Shaping a nanobody against a Bacillus initiation factor 2B family protein

The target is an initiation factor 2B subunit 1/2 family protein from Bacillus, or possibly one domain of it: MNIQPTFSQSVEWKDNYIQLLNQQALPERTEYLKLTSIEEVYDSIVTLKVTEERDIRVTAAFGLALAALAYPACDLEEWRAQLKADRDYLEKSNPTVNKLSSCLDRMMQSITDAKTINEAKTDLIHEAIKIQIQEENE

The starting binder is a nanobody: QVKLEESGGGLVQAGGSLRLSCAASGRTSSIIVMGWFRQTPGKERELVAAIFWSDGFTHYADSVKGRFTISRDNAKSTVYLQMNSLKPEDTAVYYCAAKAWGPDGNYWGPGTQVTVSS

Predicted complex (target, then binder):
Amino acid sequence: MNIQPTFSQSVEWKDNYIQLLNQQALPERTEYLKLTSIEEVYDSIVTLKVTEERDIRVTAAFGLALAALAYPACDLEEWRAQLKADRDYLEKSNPTVNKLSSCLDRMMQSITDAKTINEAKTDLIHEAIKIQIQEENE
Amino acid sequence: QVKLEESGGGLVQAGGSLRLSCAASGRTSSIIVMGWFRQTPGKERELVAAIFWSDGFTHYADSVKGRFTISRDNAKSTVYLQMNSLKPEDTAVYYCAAKAWGPDGNYWGPGTQVTVSS
């Protein structure tokens, strides 16, 4: 996998996975992890592969979007219920991170007006990217 | 499948203005966000400004707030960066960037030099 310039150095959405800079390998080497499931996202936060609070919030936001892409066929209400459960799961990954809960709530709010699952998936990914862009300097 | 080309860079006196343009071609309907990064030698690229394609949401680095304005023209698939009150610290290569749907959905222009002399 080629490493291309991105809007963020630490966390990047790659269409169907998250590329995460492994901060545990620094400074000895630069290593990127490929996160393909919400469990891998959770584990990366718990095991301190990502440590800056802004990067944890962004990683969790993309983790929620990643999970939502994989839900089995269901109606929109069931899809929302799975998303809520996964939102709660990610919140537990590091209860000491400032604004993690509100970041995940922002993700949930982004899909309030969606009419279809495909619209909701698009809304989640767009919102995670906005969070990332806003976190870039703060 | 998206190509970005910058224009509008150059040499300007401190306090002056420049306007950068970035034209996107190809599958421009897949664009999510476009923006500008800048880089000085020996440093990593830093985000300057970004604009979200669908709703016009904008974000600016603290160092340029109030001086720079990002805008878009959806009909021309073009993003502009109006740079006012330029300082020598703004001297850098400015890169247009886009994130789009699809594999390897990060795109960059070749960059344009902006030089601000005192």

Numbering is sequential along each chain, with no antibody scheme. The site combines the target's N-terminal loops and strand (residues 4–15) with a helix (122–137). All residues named between 29 and 108 are the binder's. Initially, CDR1 and CDR2 cover the helix around Ile129 and Ile133, while CDR3 and the framework reach both regions. All structures and outcomes here are computed predictions, untested by experiment. Each mutant is made from the best design so far, called the reference.

1. The binder with phenylalanine in place of Val33, isoleucine in place of Ala50, tryptophan in place of Ser54 and arginine in place of Gly102 is predicted to bind less avidly than the reference. Phe33 adds target Phe7 and Ile129 to its Ile133 contact, Ile50 stays on Ile133, and Trp54 meets His126. Arg102 only grazes target Asp15. These added contacts do not explain the decline.

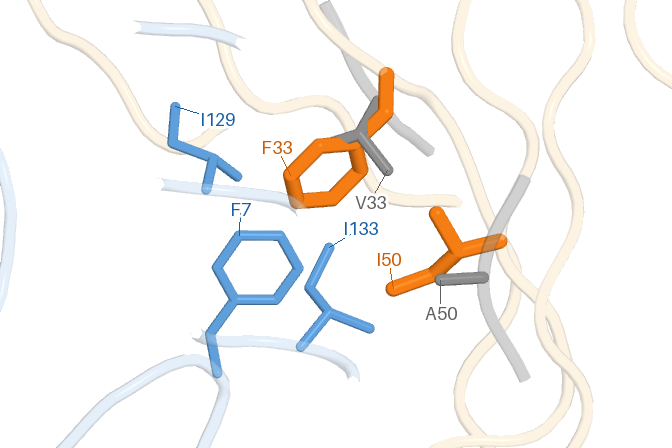
Phenylalanine in place of Val33 and isoleucine in place of Ala50, with old side chains gray, new ones orange, and target Phe7, Ile129 and Ile133 blue. The close-ups each come from a single predicted structure, whose polar contacts are dashed; the text goes by what most predictions agree on, which may be fewer bonds.

2. Swap in arginine in place of Asn106, and the binder ends up weaker in the prediction. This CDR3 position gains a salt bridge to target Glu12 and packing against Phe7, but binder Lys99 loses Phe7. Arginine may compete with that lysine for the same partners.

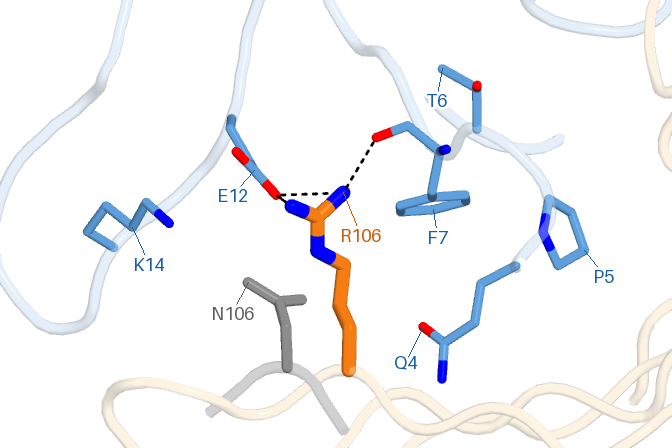
Arginine in place of Asn106, near target Phe7 and Glu12.

3. Introducing glutamine in place of Gly102 is expected to raise binding. Where glycine only brushed target Asp15, Gln102 forms a backbone hydrogen bond, and neighbouring Trp101 also bonds to the Asp15 backbone. Better anchoring of CDR3 may outweigh some lost helix packing. This mutant becomes the reference.

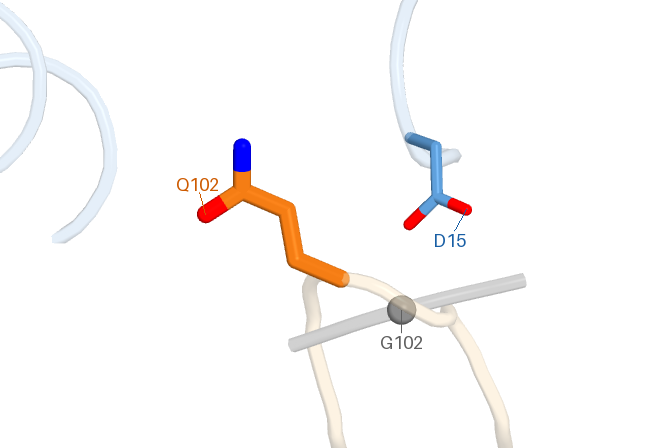
Glutamine in place of Gly102, beside target Asp15.

4. The binder with asparagine in place of Asp104 is predicted to bind far less avidly. In the reference, this CDR3 aspartate makes a salt bridge to target Lys14 and hydrogen bonds with Asp15, despite their like charges. The mutant has no reliable bound arrangement. Since asparagine is similar in size, the lost charge is a likely cause.

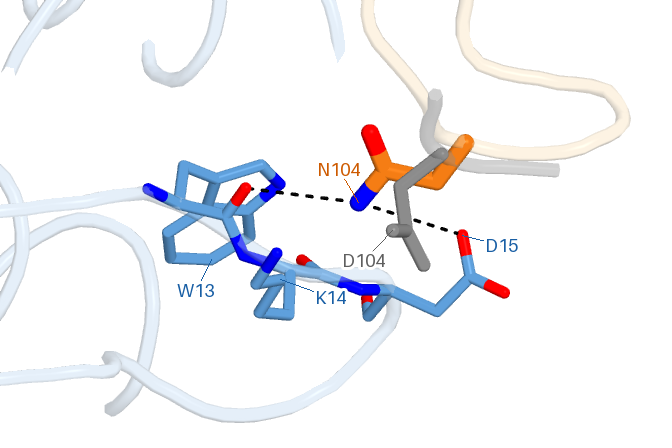
Asparagine in place of Asp104, with target Trp13, Lys14 and Asp15.

5. Swap in leucine in place of both Phe52 and Phe57, tryptophan in place of Ser54 and valine in place of Pro103, and predicted binding ends up far weaker. The complex cannot be modelled confidently. Ser54 and Pro103 hardly reached the target, whereas the CDR2 phenylalanines covered Ile129, Lys130, Ile133 and Gln134, so losing both rings is a plausible cause.

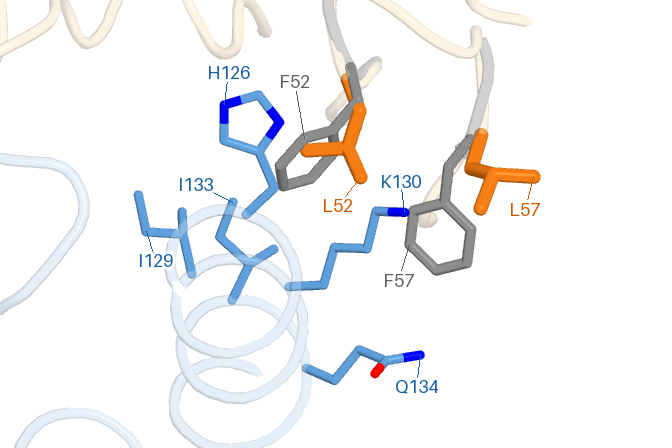
Leucine in place of Phe52 and Phe57, overlaid on the reference pose beside target Ile129, Lys130, Ile133 and Gln134.

6. Introducing tryptophan in place of Phe57, leucine in place of Lys99, glycine in place of Gln102 and asparagine in place of Gly105 raises predicted binding. Trp57 extends its packing to target Ile133. Leu99 keeps Phe7 and Ile129 but gives up the Glu12 salt bridge and a hydrogen bond to the Trp13 backbone. Asn105 now bonds to that backbone, perhaps compensating, while Gly102 loses the Asp15 bond. All four changes pass into the reference.

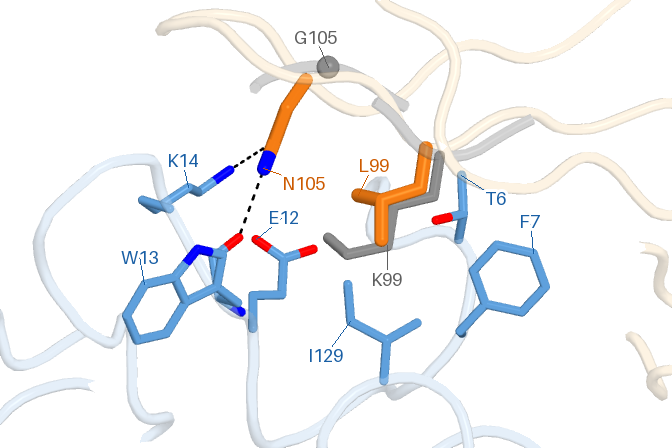
Leucine in place of Lys99 and asparagine in place of Gly105, with target Phe7, Glu12, Trp13 and Ile129.

7. The binder with phenylalanine in place of Ile32, leucine in place of Ala98, glutamate in place of Asn106 and arginine in place of Tyr107 is expected to bind far less avidly. Asn106 hydrogen-bonds to target Thr6 in the reference. Glu106 loses those bonds and lies near Glu12, suggesting charge repulsion. Phe32 adds contact with target His126, while Leu98 and Arg107 make little or no contact.

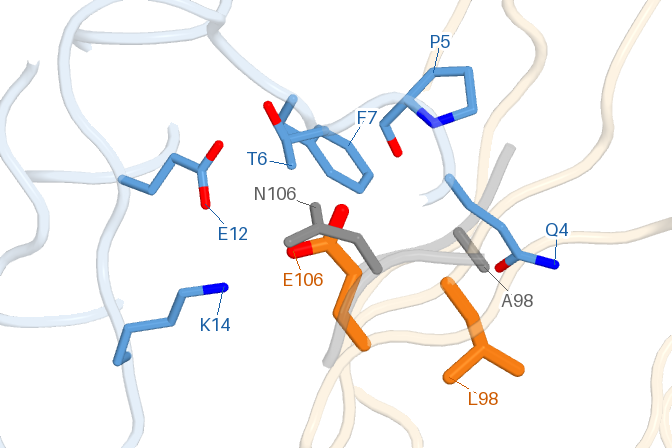
Glutamate in place of Asn106 and leucine in place of Ala98, with target Thr6, Phe7 and Glu12.

8. Swap in methionine in place of Phe52, and predicted binding ends up much like that of the reference, which is retained. Both side chains rest against target His126, Ile129 and Lys130, so a flexible hydrophobic chain can apparently stand in for the ring.

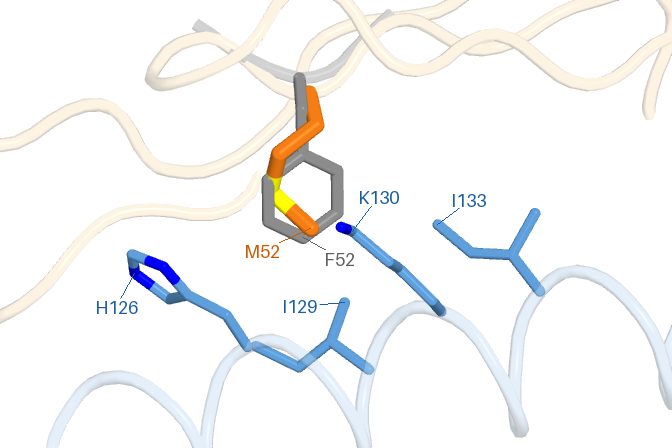
Methionine in place of Phe52, with target His126, Ile129 and Lys130.

9. Introducing tryptophan in place of Asp55, leucine in place of Ala98, tyrosine in place of Trp101 and isoleucine in place of Asn106 sharply lowers predicted binding. No dependable pose emerges. The changes remove the charge that pairs with target Lys130, the indole against Ile125 and His126, and the amide beside Thr6, but their effects cannot be separated.

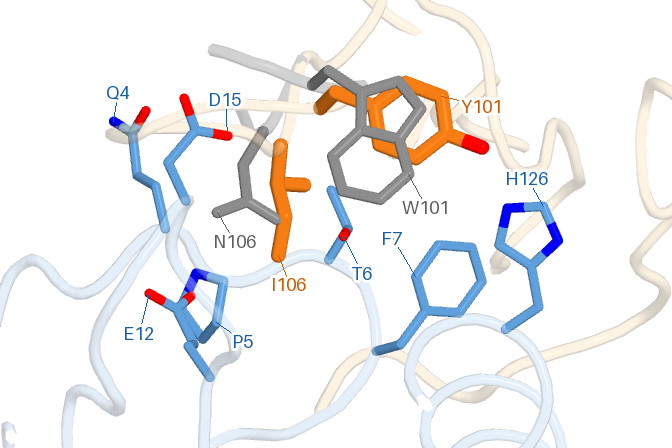
Tyrosine in place of Trp101 and isoleucine in place of Asn106, overlaid on the reference pose with target Pro5, Thr6 and His126.

10. The binder with tyrosine in place of Ala50, glutamine in place of Phe52, histidine in place of Trp101 and serine in place of Asn106 is predicted to bind far less avidly. Its placement is uncertain. Tyr50 may crowd target Ile133, where alanine fitted, and polar Gln52 may suit Ile129 poorly. The former contacts of Trp101 and Asn106 are also at risk.

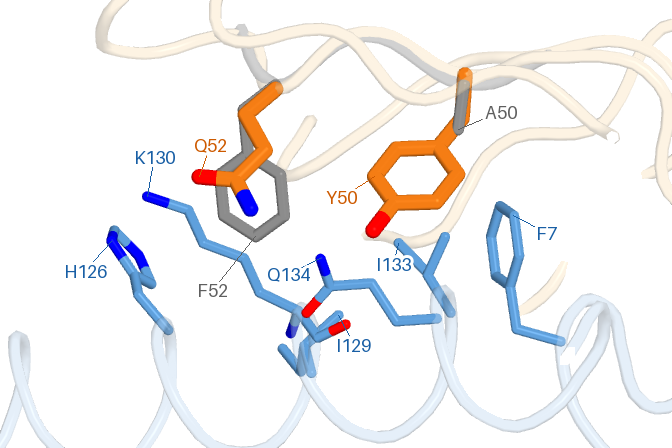
Glutamine in place of Phe52 and tyrosine in place of Ala50, overlaid on the reference pose with target His126, Ile129, Lys130 and Ile133.

11. Swap in phenylalanine in place of Ser29, methionine in place of Trp53 and tyrosine in place of both Trp101 and Asn106, and the modelled binder ends up stronger. Tyr101 exchanges helix packing for a hydrogen bond to target His126. Tyr106 trades Pro5 and Thr6 for packing against Phe7 and Glu12. Positions 29 and 53 make no lasting contact before or after, so the tyrosines seem the likelier contributors, though neither is tested alone. This mutant becomes the reference.

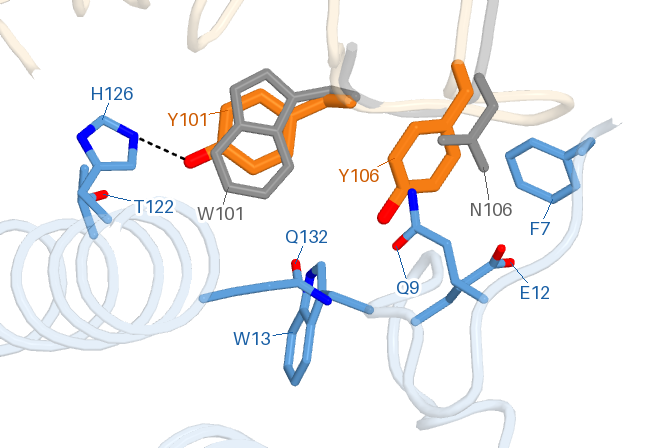
Tyrosine in place of Asn106 and Trp101, with target Phe7, Glu12 and His126.

12. Introducing isoleucine in place of Ala50, methionine in place of Ser54 and serine in place of both Asp55 and Asn105 is expected to lower binding greatly. Ile50 keeps target Ile133, and Met54 finds no steady partner. The serines lose the Lys130 salt bridge and the Trp13 backbone bond, which probably matters more.

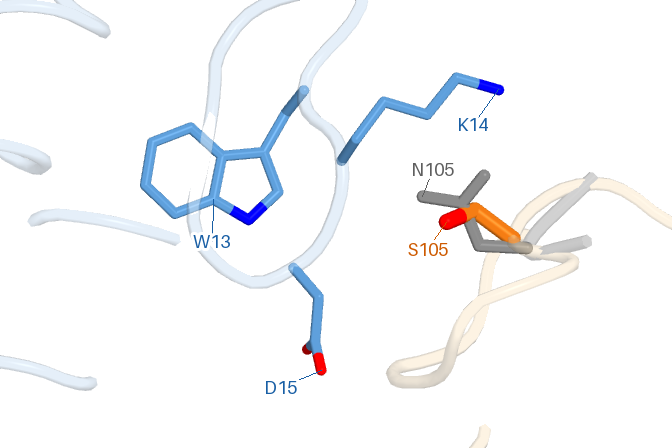
Serine in place of Asn105, with target Trp13, Lys14 and Asp15.

13. The binder with proline in place of Phe52 is predicted to bind far less avidly. No trustworthy complex results. Proline probably cannot cover target His126, Ile129 and Lys130 as phenylalanine and methionine do, and it may distort the CDR2 backbone.

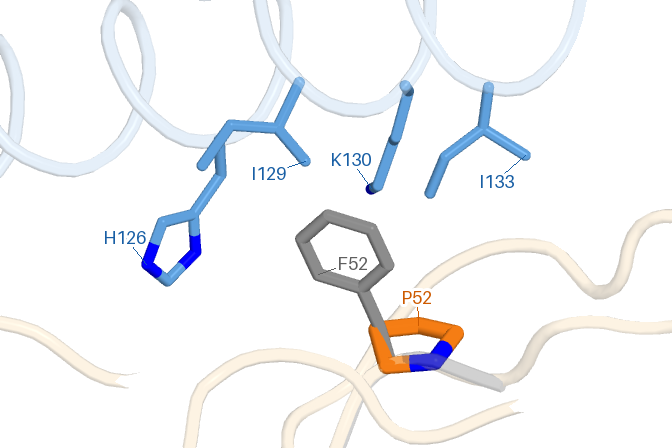
Proline in place of Phe52, overlaid on the reference pose with target His126, Ile129 and Lys130.

14. Swap in leucine in place of Phe52, isoleucine in place of Ser54, glutamate in place of Asp55 and glutamine in place of Asn105, and computed binding ends up much weaker. Glu55 preserves the salt bridge and Ile54 stays clear of the target, but Leu52 loses target Ile129, and Gln105 shifts its hydrogen bonding from Trp13 to Asp15. Side-chain reach may matter even in conservative changes.

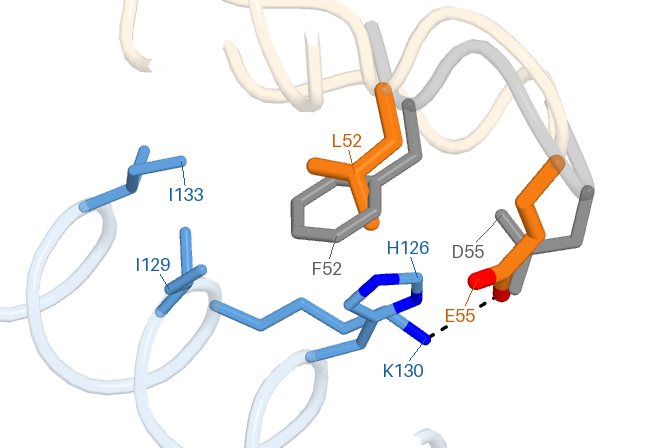
Leucine in place of Phe52 and glutamate in place of Asp55, with target His126, Ile129 and Lys130.

15. Introducing phenylalanine in place of Trp57 lowers predicted binding. The smaller ring keeps target Lys130 and Gln134 but loses Ile133. Binder Phe52 picks up Ile133, while framework Leu47 loses both that residue and a backbone hydrogen bond to Asn137. This reversal isolates the benefit of tryptophan, probably its broader coverage of the helix.

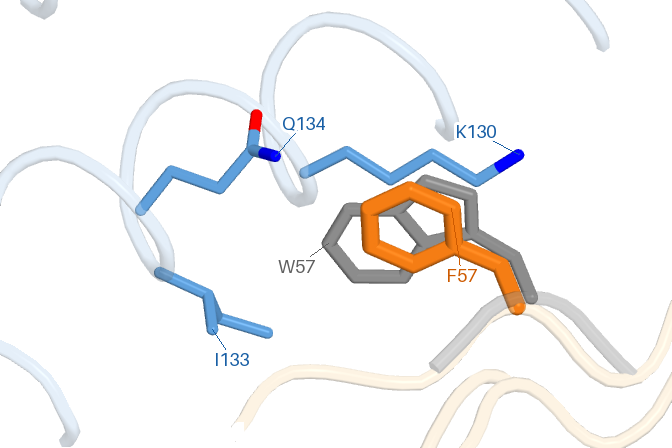
Phenylalanine in place of Trp57, with target Lys130, Ile133 and Gln134.

The best design is mutant 11, predicted to bind far better than the starting nanobody, with a confidently modelled interface: QVKLEESGGGLVQAGGSLRLSCAASGRTFSIIVMGWFRQTPGKERELVAAIFMSDGWTHYADSVKGRFTISRDNAKSTVYLQMNSLKPEDTAVYYCAALAYGPDNYYWGPGTQVTVSS

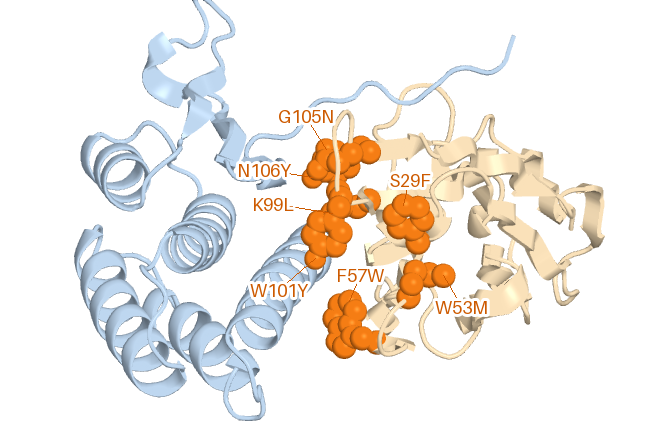
The final complex, with the target pale blue, the binder pale orange and side chains that differ from the start as orange spheres.

The predictions favor broad hydrophobic coverage of the target helix. Binder Ile32, Val33, Leu47, Ala50 and Leu99 surround target Ile129 and Ile133, with tryptophan preferred at binder position 57 and phenylalanine or methionine at 52. Around this core, they favor designs with acidic side chains at 55 and 104 for target Lys130 and Lys14, Asn105 for the Trp13 backbone, Tyr101 for His126, and Tyr106 against Phe7 and Glu12.

Single changes argue against proline at binder position 52, asparagine at 104 and arginine at 106. Combined changes argue, less firmly, against bulk at 50, 54 or 98, leucine or glutamine at 52, loss of the charge at 55, serine or glutamine at 105, and glutamate at 106.